Interviewer: The target is an SRPBCC domain-containing protein from Mesorhizobium, or possibly one domain of it: MDRKLVEPDVSDRPHDTRVERVMSASCQAIYRSFTTDWEGWFALEGALIADPVLNGQLFFVVEHEGKRHPHYGRFLTLEPDRKVELTWLTGTDGTQGAETVLSVDLEPRAGGCTLTLIHRGFYDQEHADHHGKSWEQILAGLDKRLTN

The starting design is a 70-residue minibinder: RDLFDLPDVDDPGYAVFRRFVENQVSLLRSALEEDESLSPETRARYRRDIDLLIRSLRDFFRDPDFTSFV

The predicted pose of the binder on its target:
Amino acid sequence: MDRKLVEPDVSDRPHDTRVERVMSASCQAIYRSFTTDWEGWFALEGALIADPVLNGQLFFVVEHEGKRHPHYGRFLTLEPDRKVELTWLTGTDGTQGAETVLSVDLEPRAGGCTLTLIHRGFYDQEHADHHGKSWEQILAGLDKRLTN
Amino acid sequence: RDLFDLPDVDDPGYAVFRRFVENQVSLLRSALEEDESLSPETRARYRRDIDLLIRSLRDFFRDPDFTSFV
């Protein structure tokens, strides 16, 4: 049974960040990475719950520099190989318990895919900017993984 | 005793995470108890997911490496 798309109200959390990157990986490979294939590039192996349907649950643990970080949310818009939108919650130093919105738009290009990421719903611009810088590094790592 | 008996931590991110885990575990347990149409594979997956969620909540208290990602 499909449910209606209900996005979080982020009007009281208006800060966002935008990252654009021309990826060498295909839009299909990137789409799978942001829906079903989180393990190995972001999610710790064995620490993923992903049900990529409208309002399906996303939960995973990231291990970085010996530390573990929960990430959780729900899928919103899903357009195969074209768009993934999901909510994104992390701990105190991340989204501070706020339900942010991550939108990844994919445009096919000769030899790759143009990826546009918008992450919105932050309480302040410092946290939004930090996530944007992190996403730049994470996306470069994803592209290397998907093309090597 | 289970995860619901853990002490409250004065951390807003933890409070939201605890509620998420509690809600998801409750939904999965209700499905396992009430939905006779679930396949054995789905039942096993739900049990794995419950275990993962509970371990992740408990790791917040006990694992010095369990922190918010920046």

Where do they meet?

Designer: Mostly on the target's strands. Binder helix 1 lies against target Gln57, Phe59, Pro70 and Tyr72, helix 2 covers Ile49 and Phe59, and the binder's tail loop runs past target Lys67 to Pro70. All structures and binding effects here come from computation, not measurement. Each mutant is compared with the parent sequence, the best design so far.

Interviewer: Take L52F, D65E and F66L. Binder Leu52, in helix 2, packs on target Ala47, Ile49 and Phe59; in the tail, Asp65 meets target Lys67, and Phe66 meets Arg68 and Pro70. Gain, loss or neutral?

Designer: A predicted loss. Phe52 adds target Val61, but Glu65 only grazes Lys67 and Leu66 gives up Pro70. The looser tail may outweigh the added contact.

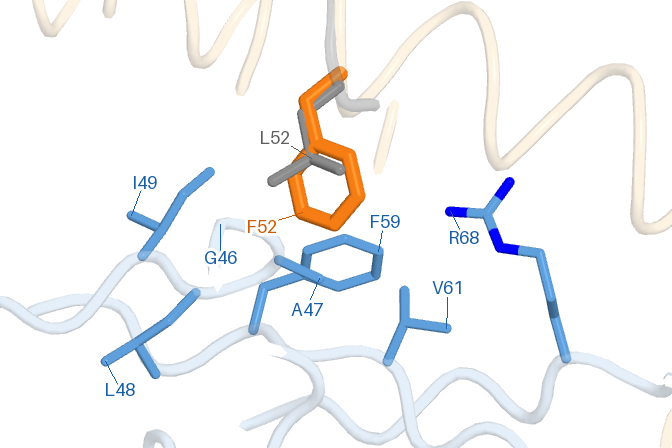
L52F near target Ile49, Phe59 and Val61, with the old side chain gray, the new one orange and target residues blue. Only one of the repeated predictions is pictured each time, with dashes for its possible hydrogen bonds; a bond that most other predictions lack is treated as absent in the text.

Interviewer: Gly13, in helix 1, brushes target Tyr72, Thr92 and Gly97. Would G13L loosen the grip?

Designer: Yes, in the prediction. Leu13 reaches target Gly91, but the binder shifts and loses hydrogen bonds to Thr92, Tyr72 and His69. Leucine is probably too bulky here.

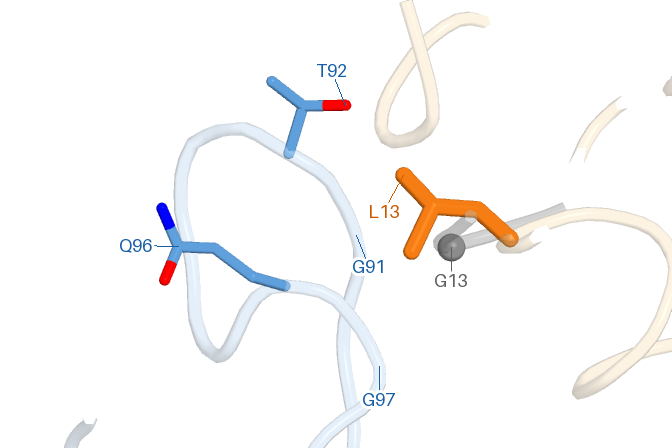
G13L beside target Gly91, Thr92 and Gly97.

Interviewer: Arg48, in helix 2, has no steady target contact. After R48Y, is binding more or less avid?

Designer: Far less, by prediction, with no reliable placement of the binder. The contacts don't explain why.

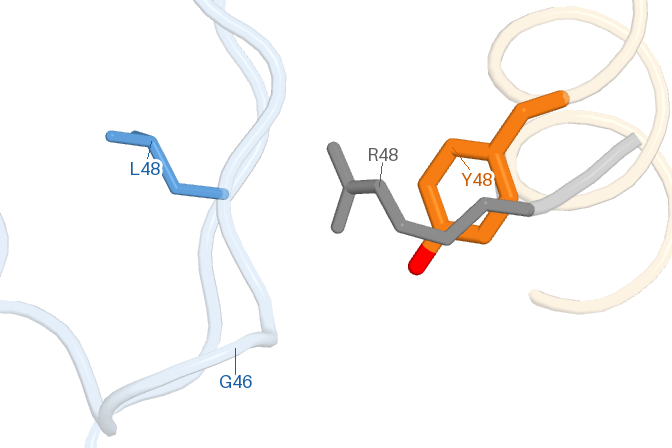
R48Y near target Gly46 and Leu48.

Interviewer: At the tail's tip, Phe69 grazes target His71 and Ile138, and Val70 grazes Ser134. How would you label F69L with V70A?

Designer: A computed loss. Leu69 finds target His64 and His69, while Ala70 makes only faint contacts. The binder moves, pulling its Val16 off Tyr72 and its Phe17 off Phe59. Smaller side chains may anchor the tail less well.

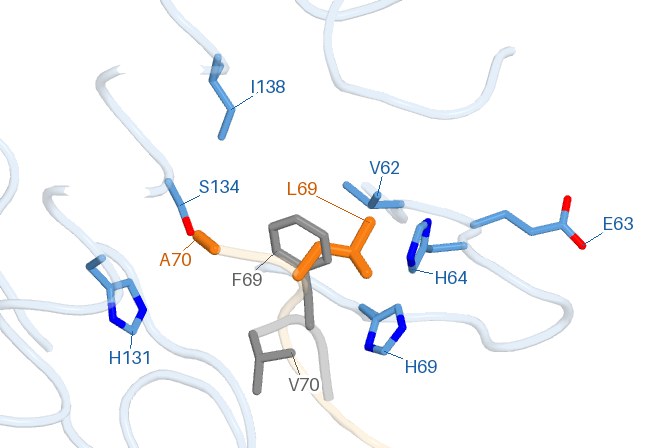
F69L and V70A near target His64, His69 and Ser134.

Interviewer: Would V70I alone, at that same light contact with Ser134, cost any grip?

Designer: No, the predicted grip tightens. Ile70 packs on target Phe42 and Ile138, so its extra carbon seems to reach a hydrophobic patch that valine misses. This becomes the parent sequence.

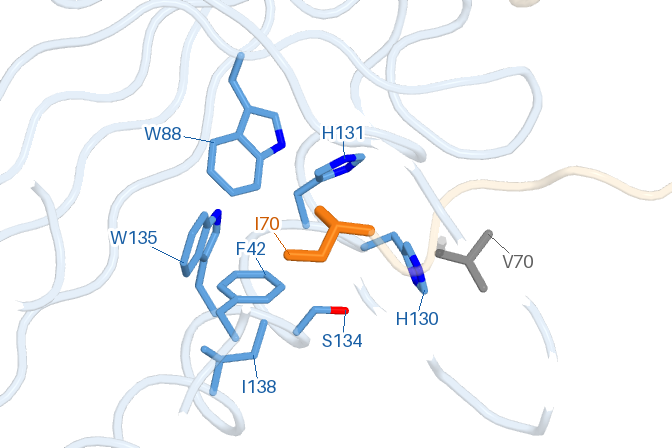
V70I among target Phe42, Ser134 and Ile138.

Interviewer: Gly13 now skims target Tyr72, Gln96 and Gly97, and Asp59, in helix 2, skims target Arg68. More or less avid with G13A and D59E?

Designer: More avid, the prediction says. Ala13 packs on target Gly91 and Gln96, and Glu59 forms a salt bridge with Arg68. Binder Phe60 also settles on Arg68 and His69, though binder Asp11 loses its hydrogen bond to Thr92. Alanine suits a helix and glutamate reaches farther, so either could help. Both carry forward.

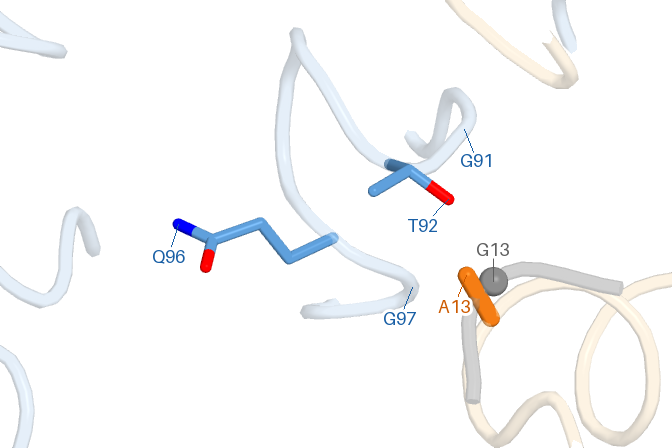
G13A beside target Gly91 and Gln96.

Interviewer: Consider Q24T, D49F and F66W. Gln24, in helix 1, packs on target Gln57; Asp49, in helix 2, on target Ile49; and Phe66 on Pro70 and Gly91, hydrogen-bonding to Thr92. Your label?

Designer: A large predicted loss. Thr24 hardly reaches Gln57, Phe49 keeps Ile49, and Trp66 adds Thr90 but drops the Thr92 bonds. The larger ring may disturb the tail, though no substitution is isolated.

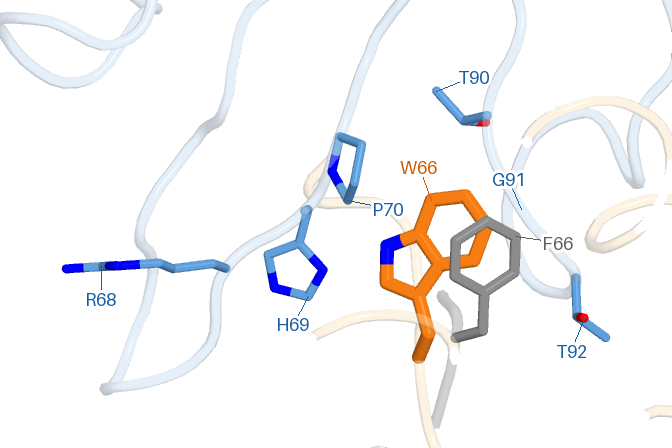
F66W near target Pro70, Thr90 and Thr92.

Interviewer: Leu53, in helix 2, rests on target Ile49 and Phe59. Would L53F weaken the hold?

Designer: Yes, the computed hold weakens sharply, and no convincing complex emerges. This spot probably fits leucine too closely to take a rigid ring.

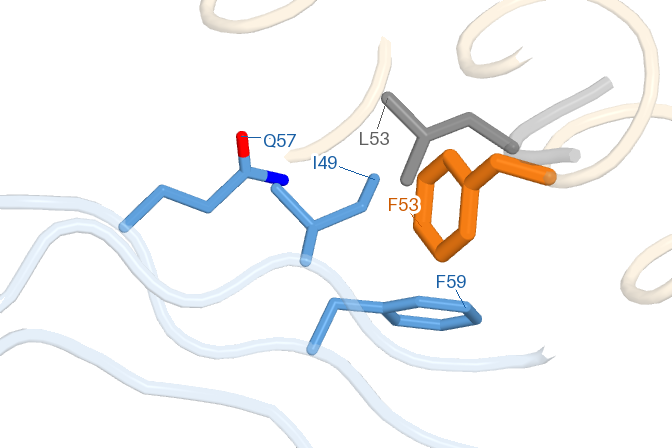
L53F laid onto the parent's pose, by target Ile49 and Phe59.

Interviewer: Glu59 pairs with target Arg68, and the tail's Ser68 packs and hydrogen-bonds with target Thr90. What do E59D and S68D do to avidity?

Designer: They are predicted to lower it. Asp59 loses the salt bridge. Asp68 hydrogen-bonds to the backbone of target Gly91, Thr92 and Asp93, but sits near Asp93's negative charge. Shorter reach and repulsion could both contribute.

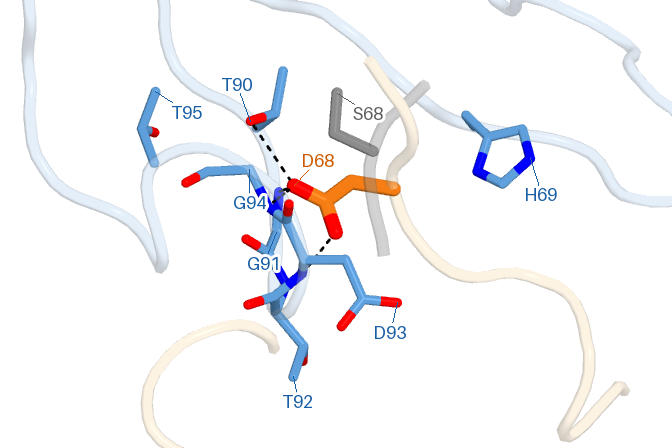
S68D beside target Thr90, Gly91, Thr92 and Asp93.

Interviewer: Take D49E, F60Y and D65N. Asp49 touches target Ile49; Phe60, in helix 2, packs on target Arg68, His69 and Pro70; Asp65 has a salt bridge to Lys67. Gain, loss or neutral?

Designer: A heavy loss, as modelled. The binder shifts, Glu49 and Tyr60 have no steady partners, and Asn65 merely brushes Arg68. Removing a charge pair or adding a hydroxyl to a packed ring might be responsible.

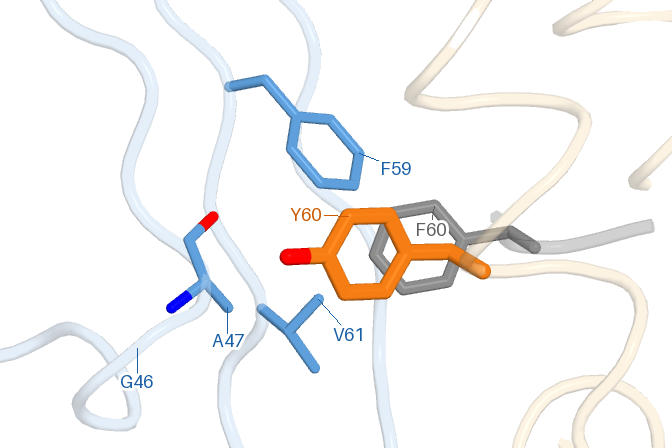
F60Y, with the old binder laid onto the new pose, near target Phe59 and Val61.

Interviewer: Phe20, in helix 1, packs on target Gln57, Phe59 and Tyr72, and Leu52 on Ala47, Ile49 and Phe59. The tail's Asp63 has no steady partner. Would F20W, L52G and D63A cost grip?

Designer: Yes, a great deal in the prediction, which finds no dependable binding position. Tryptophan may crowd the interface, while glycine removes packing and tends to destabilize helices.

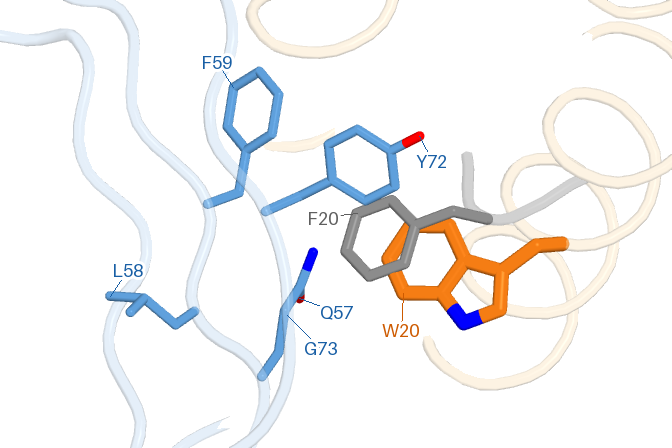
F20W laid onto the parent's pose, by target Gln57, Phe59 and Tyr72.

Interviewer: Phe17, in helix 1, packs on target Phe59, Pro70 and Tyr72, with a backbone hydrogen bond to Tyr72. More or less avid after F17R?

Designer: Much less, by computation. Arg17 keeps only its packing on Tyr72, and the binder slides. A charge seems poorly suited to this nonpolar patch.

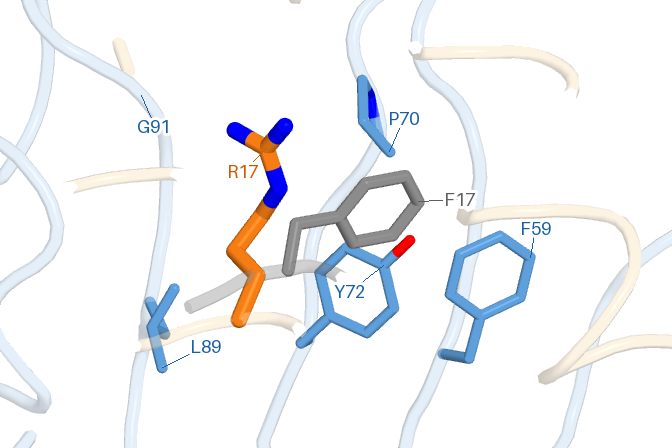
F17R near target Phe59, Pro70 and Tyr72.

Interviewer: And the label for A13L, F17M and D49Y? Ala13 sits on target Gly91 and Gln96, Phe17 on that same patch, and Asp49 on Ile49.

Designer: A large computed loss. The binder docks differently: Leu13 touches Gly91, Met17 trades Phe59 for Leu89 and Thr90, and Tyr49 moves to target Asp51 and Gln57. Leu13 is a suspect, having displaced the binder on its own.

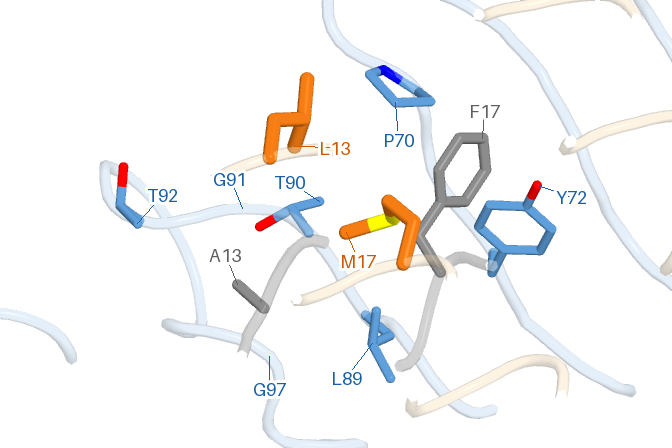
F17M and A13L near target Tyr72, Leu89 and Gly91.

Interviewer: Asp11, in a binder loop, grazes target Thr92, and Leu53 covers Ile49 and Phe59. Phe69 now packs on target Phe42, Val62, His64, His69 and Ile138. Would D11N, L53Y and F69Y loosen things?

Designer: Yes, the predicted grip is far looser. The pose shifts, Asn11 and Tyr69 lack steady contacts, and Tyr53 moves to target Gln57 and Tyr72. A ring at 53 is again a plausible cause.

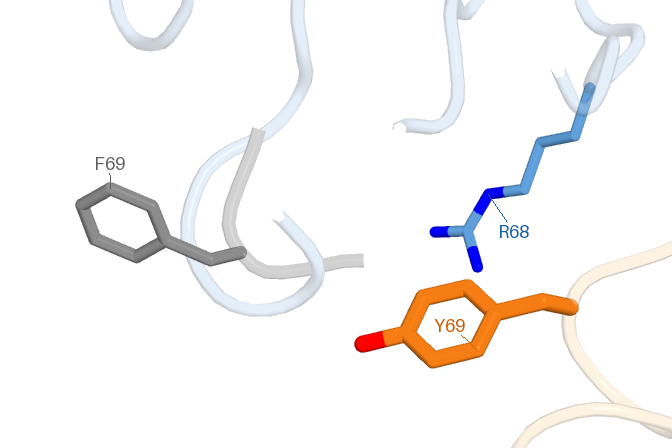
F69Y, with the old binder laid onto the new pose, near target Arg68.

Interviewer: Now F17L, Q24L and F69Y. Phe17 lies on target Phe59, Pro70 and Tyr72, Gln24 on Gln57, and Phe69 as just described. More or less avid?

Designer: More avid, it is predicted. Leu17 keeps Pro70 and Tyr72, Leu24 packs on Gln57, and Tyr69 packs only on His64. Binder Asp11 regains its bond to Thr92, while Glu59 stops packing on Arg68. The contacts don't readily explain the gain or say which substitution earns it. All three enter the parent sequence.

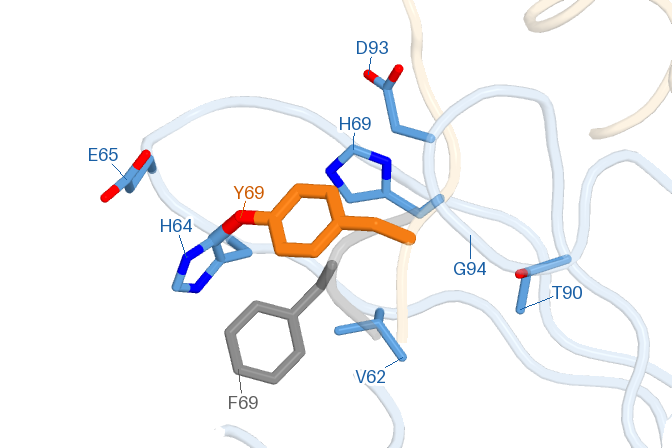
F69Y near target Val62, His64 and His69.

Interviewer: Val16, in helix 1, packs on target Tyr72. Is V16S a gain, a loss or neutral?

Designer: About neutral in the prediction. Ser16 hydrogen-bonds to Tyr72 and the backbone of target Gly97, while binder Asp11 lets go of Thr92. These changes may cancel. Valine stays.

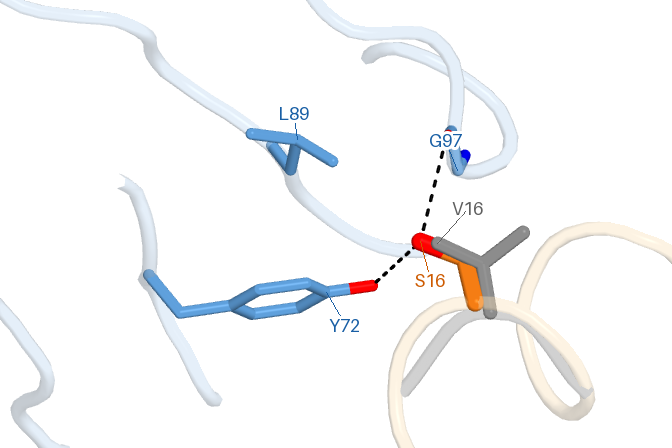
V16S beside target Tyr72 and Gly97.

Interviewer: Ala15, in helix 1, has no steady contact, Leu53 covers target Ile49 and Phe59, and the tail's Thr67 hydrogen-bonds to target His69 and Asp93. Would A15R, L53Q and T67R lose grip?

Designer: Yes, severely, as computed; the binder's position becomes uncertain. Glutamine puts a polar group on a hydrophobic patch, and arginine may not fit where threonine does.

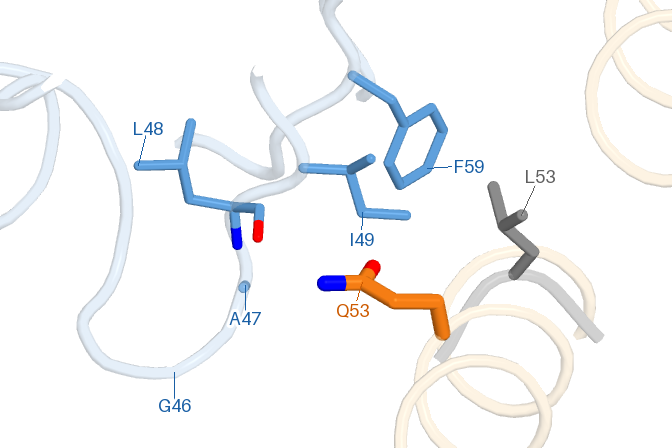
L53Q laid onto the parent's pose, by target Ile49 and Phe59.

Interviewer: Ala13 meets target Gly91 and Gln96, and Leu17 meets Pro70 and Tyr72. More or less avid with A13S and L17K?

Designer: Predicted to be far less avid, without a trustworthy pose. Lysine echoes the trouble with arginine at 17, though serine may contribute.

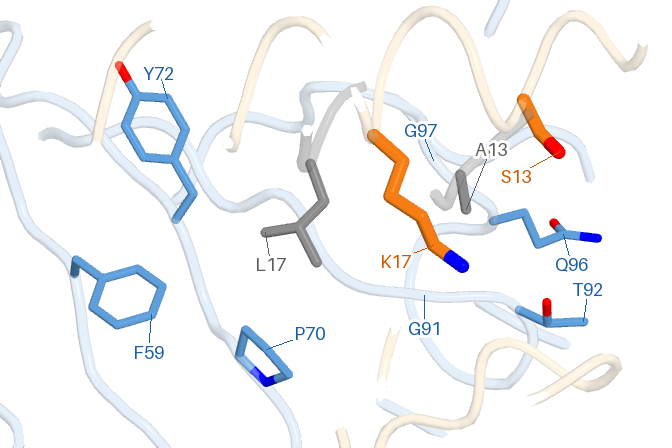
A13S and L17K near target Pro70, Tyr72, Gly91 and Gln96.

Interviewer: How about L24F, F60M and I70Y? Leu24 touches target Gln57; Phe60 packs on Val61, Arg68, His69 and Pro70; and Ile70 on the target helix at His131, Ser134, Trp135 and Ile138.

Designer: A large modelled loss, with no credible docking. Tyrosine may overfill isoleucine's niche, and methionine lacks phenylalanine's flat face, but the effects can't be separated.

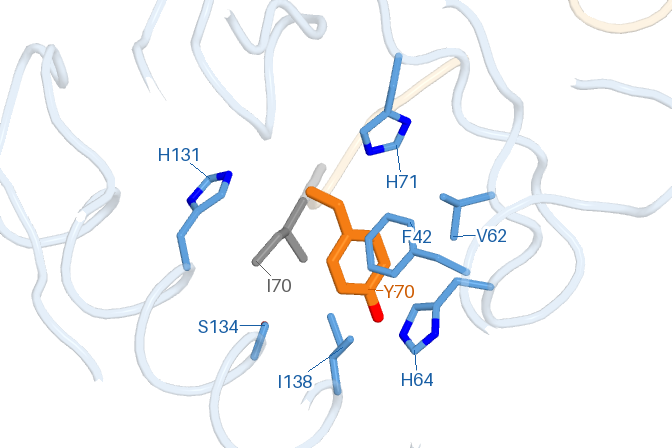
I70Y near target His131, Ser134 and Ile138.

Interviewer: Which design comes out best overall?

Designer: The one carrying G13A, F17L, Q24L, D59E, F69Y and V70I. It is predicted to bind far better than the start, with a confidently modelled interface: RDLFDLPDVDDPAYAVLRRFVENLVSLLRSALEEDESLSPETRARYRRDIDLLIRSLREFFRDPDFTSYI

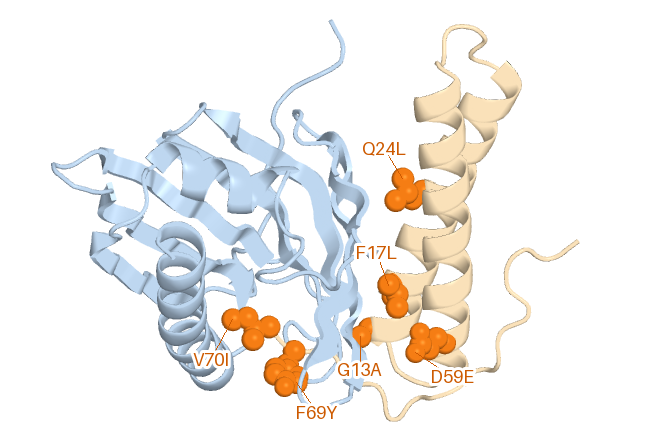
The final complex, target pale blue and binder pale orange, with side chains that differ from the start as orange spheres.

Interviewer: So what does this target want?

Designer: The predictions favor hydrophobic coverage of its strands: binder Leu17 and Phe20 around target Tyr72, Leu52 and Leu53 on Ile49 and Phe59, and Phe60 on Arg68 to Pro70. They favor a tail held by Thr67's hydrogen bonds, with Ile70 against the target helix, which is the only gain traced to a single substitution.

Ala13, Leu24, Glu59 and Tyr69 are favored only as parts of combinations, and position 16 accepts valine or serine. The predictions argue against leucine at 13, positive charge at 17, rings at 53 and tyrosine at 48, and more tentatively against a polar residue at 53 or an acid at 68, beside target Asp93.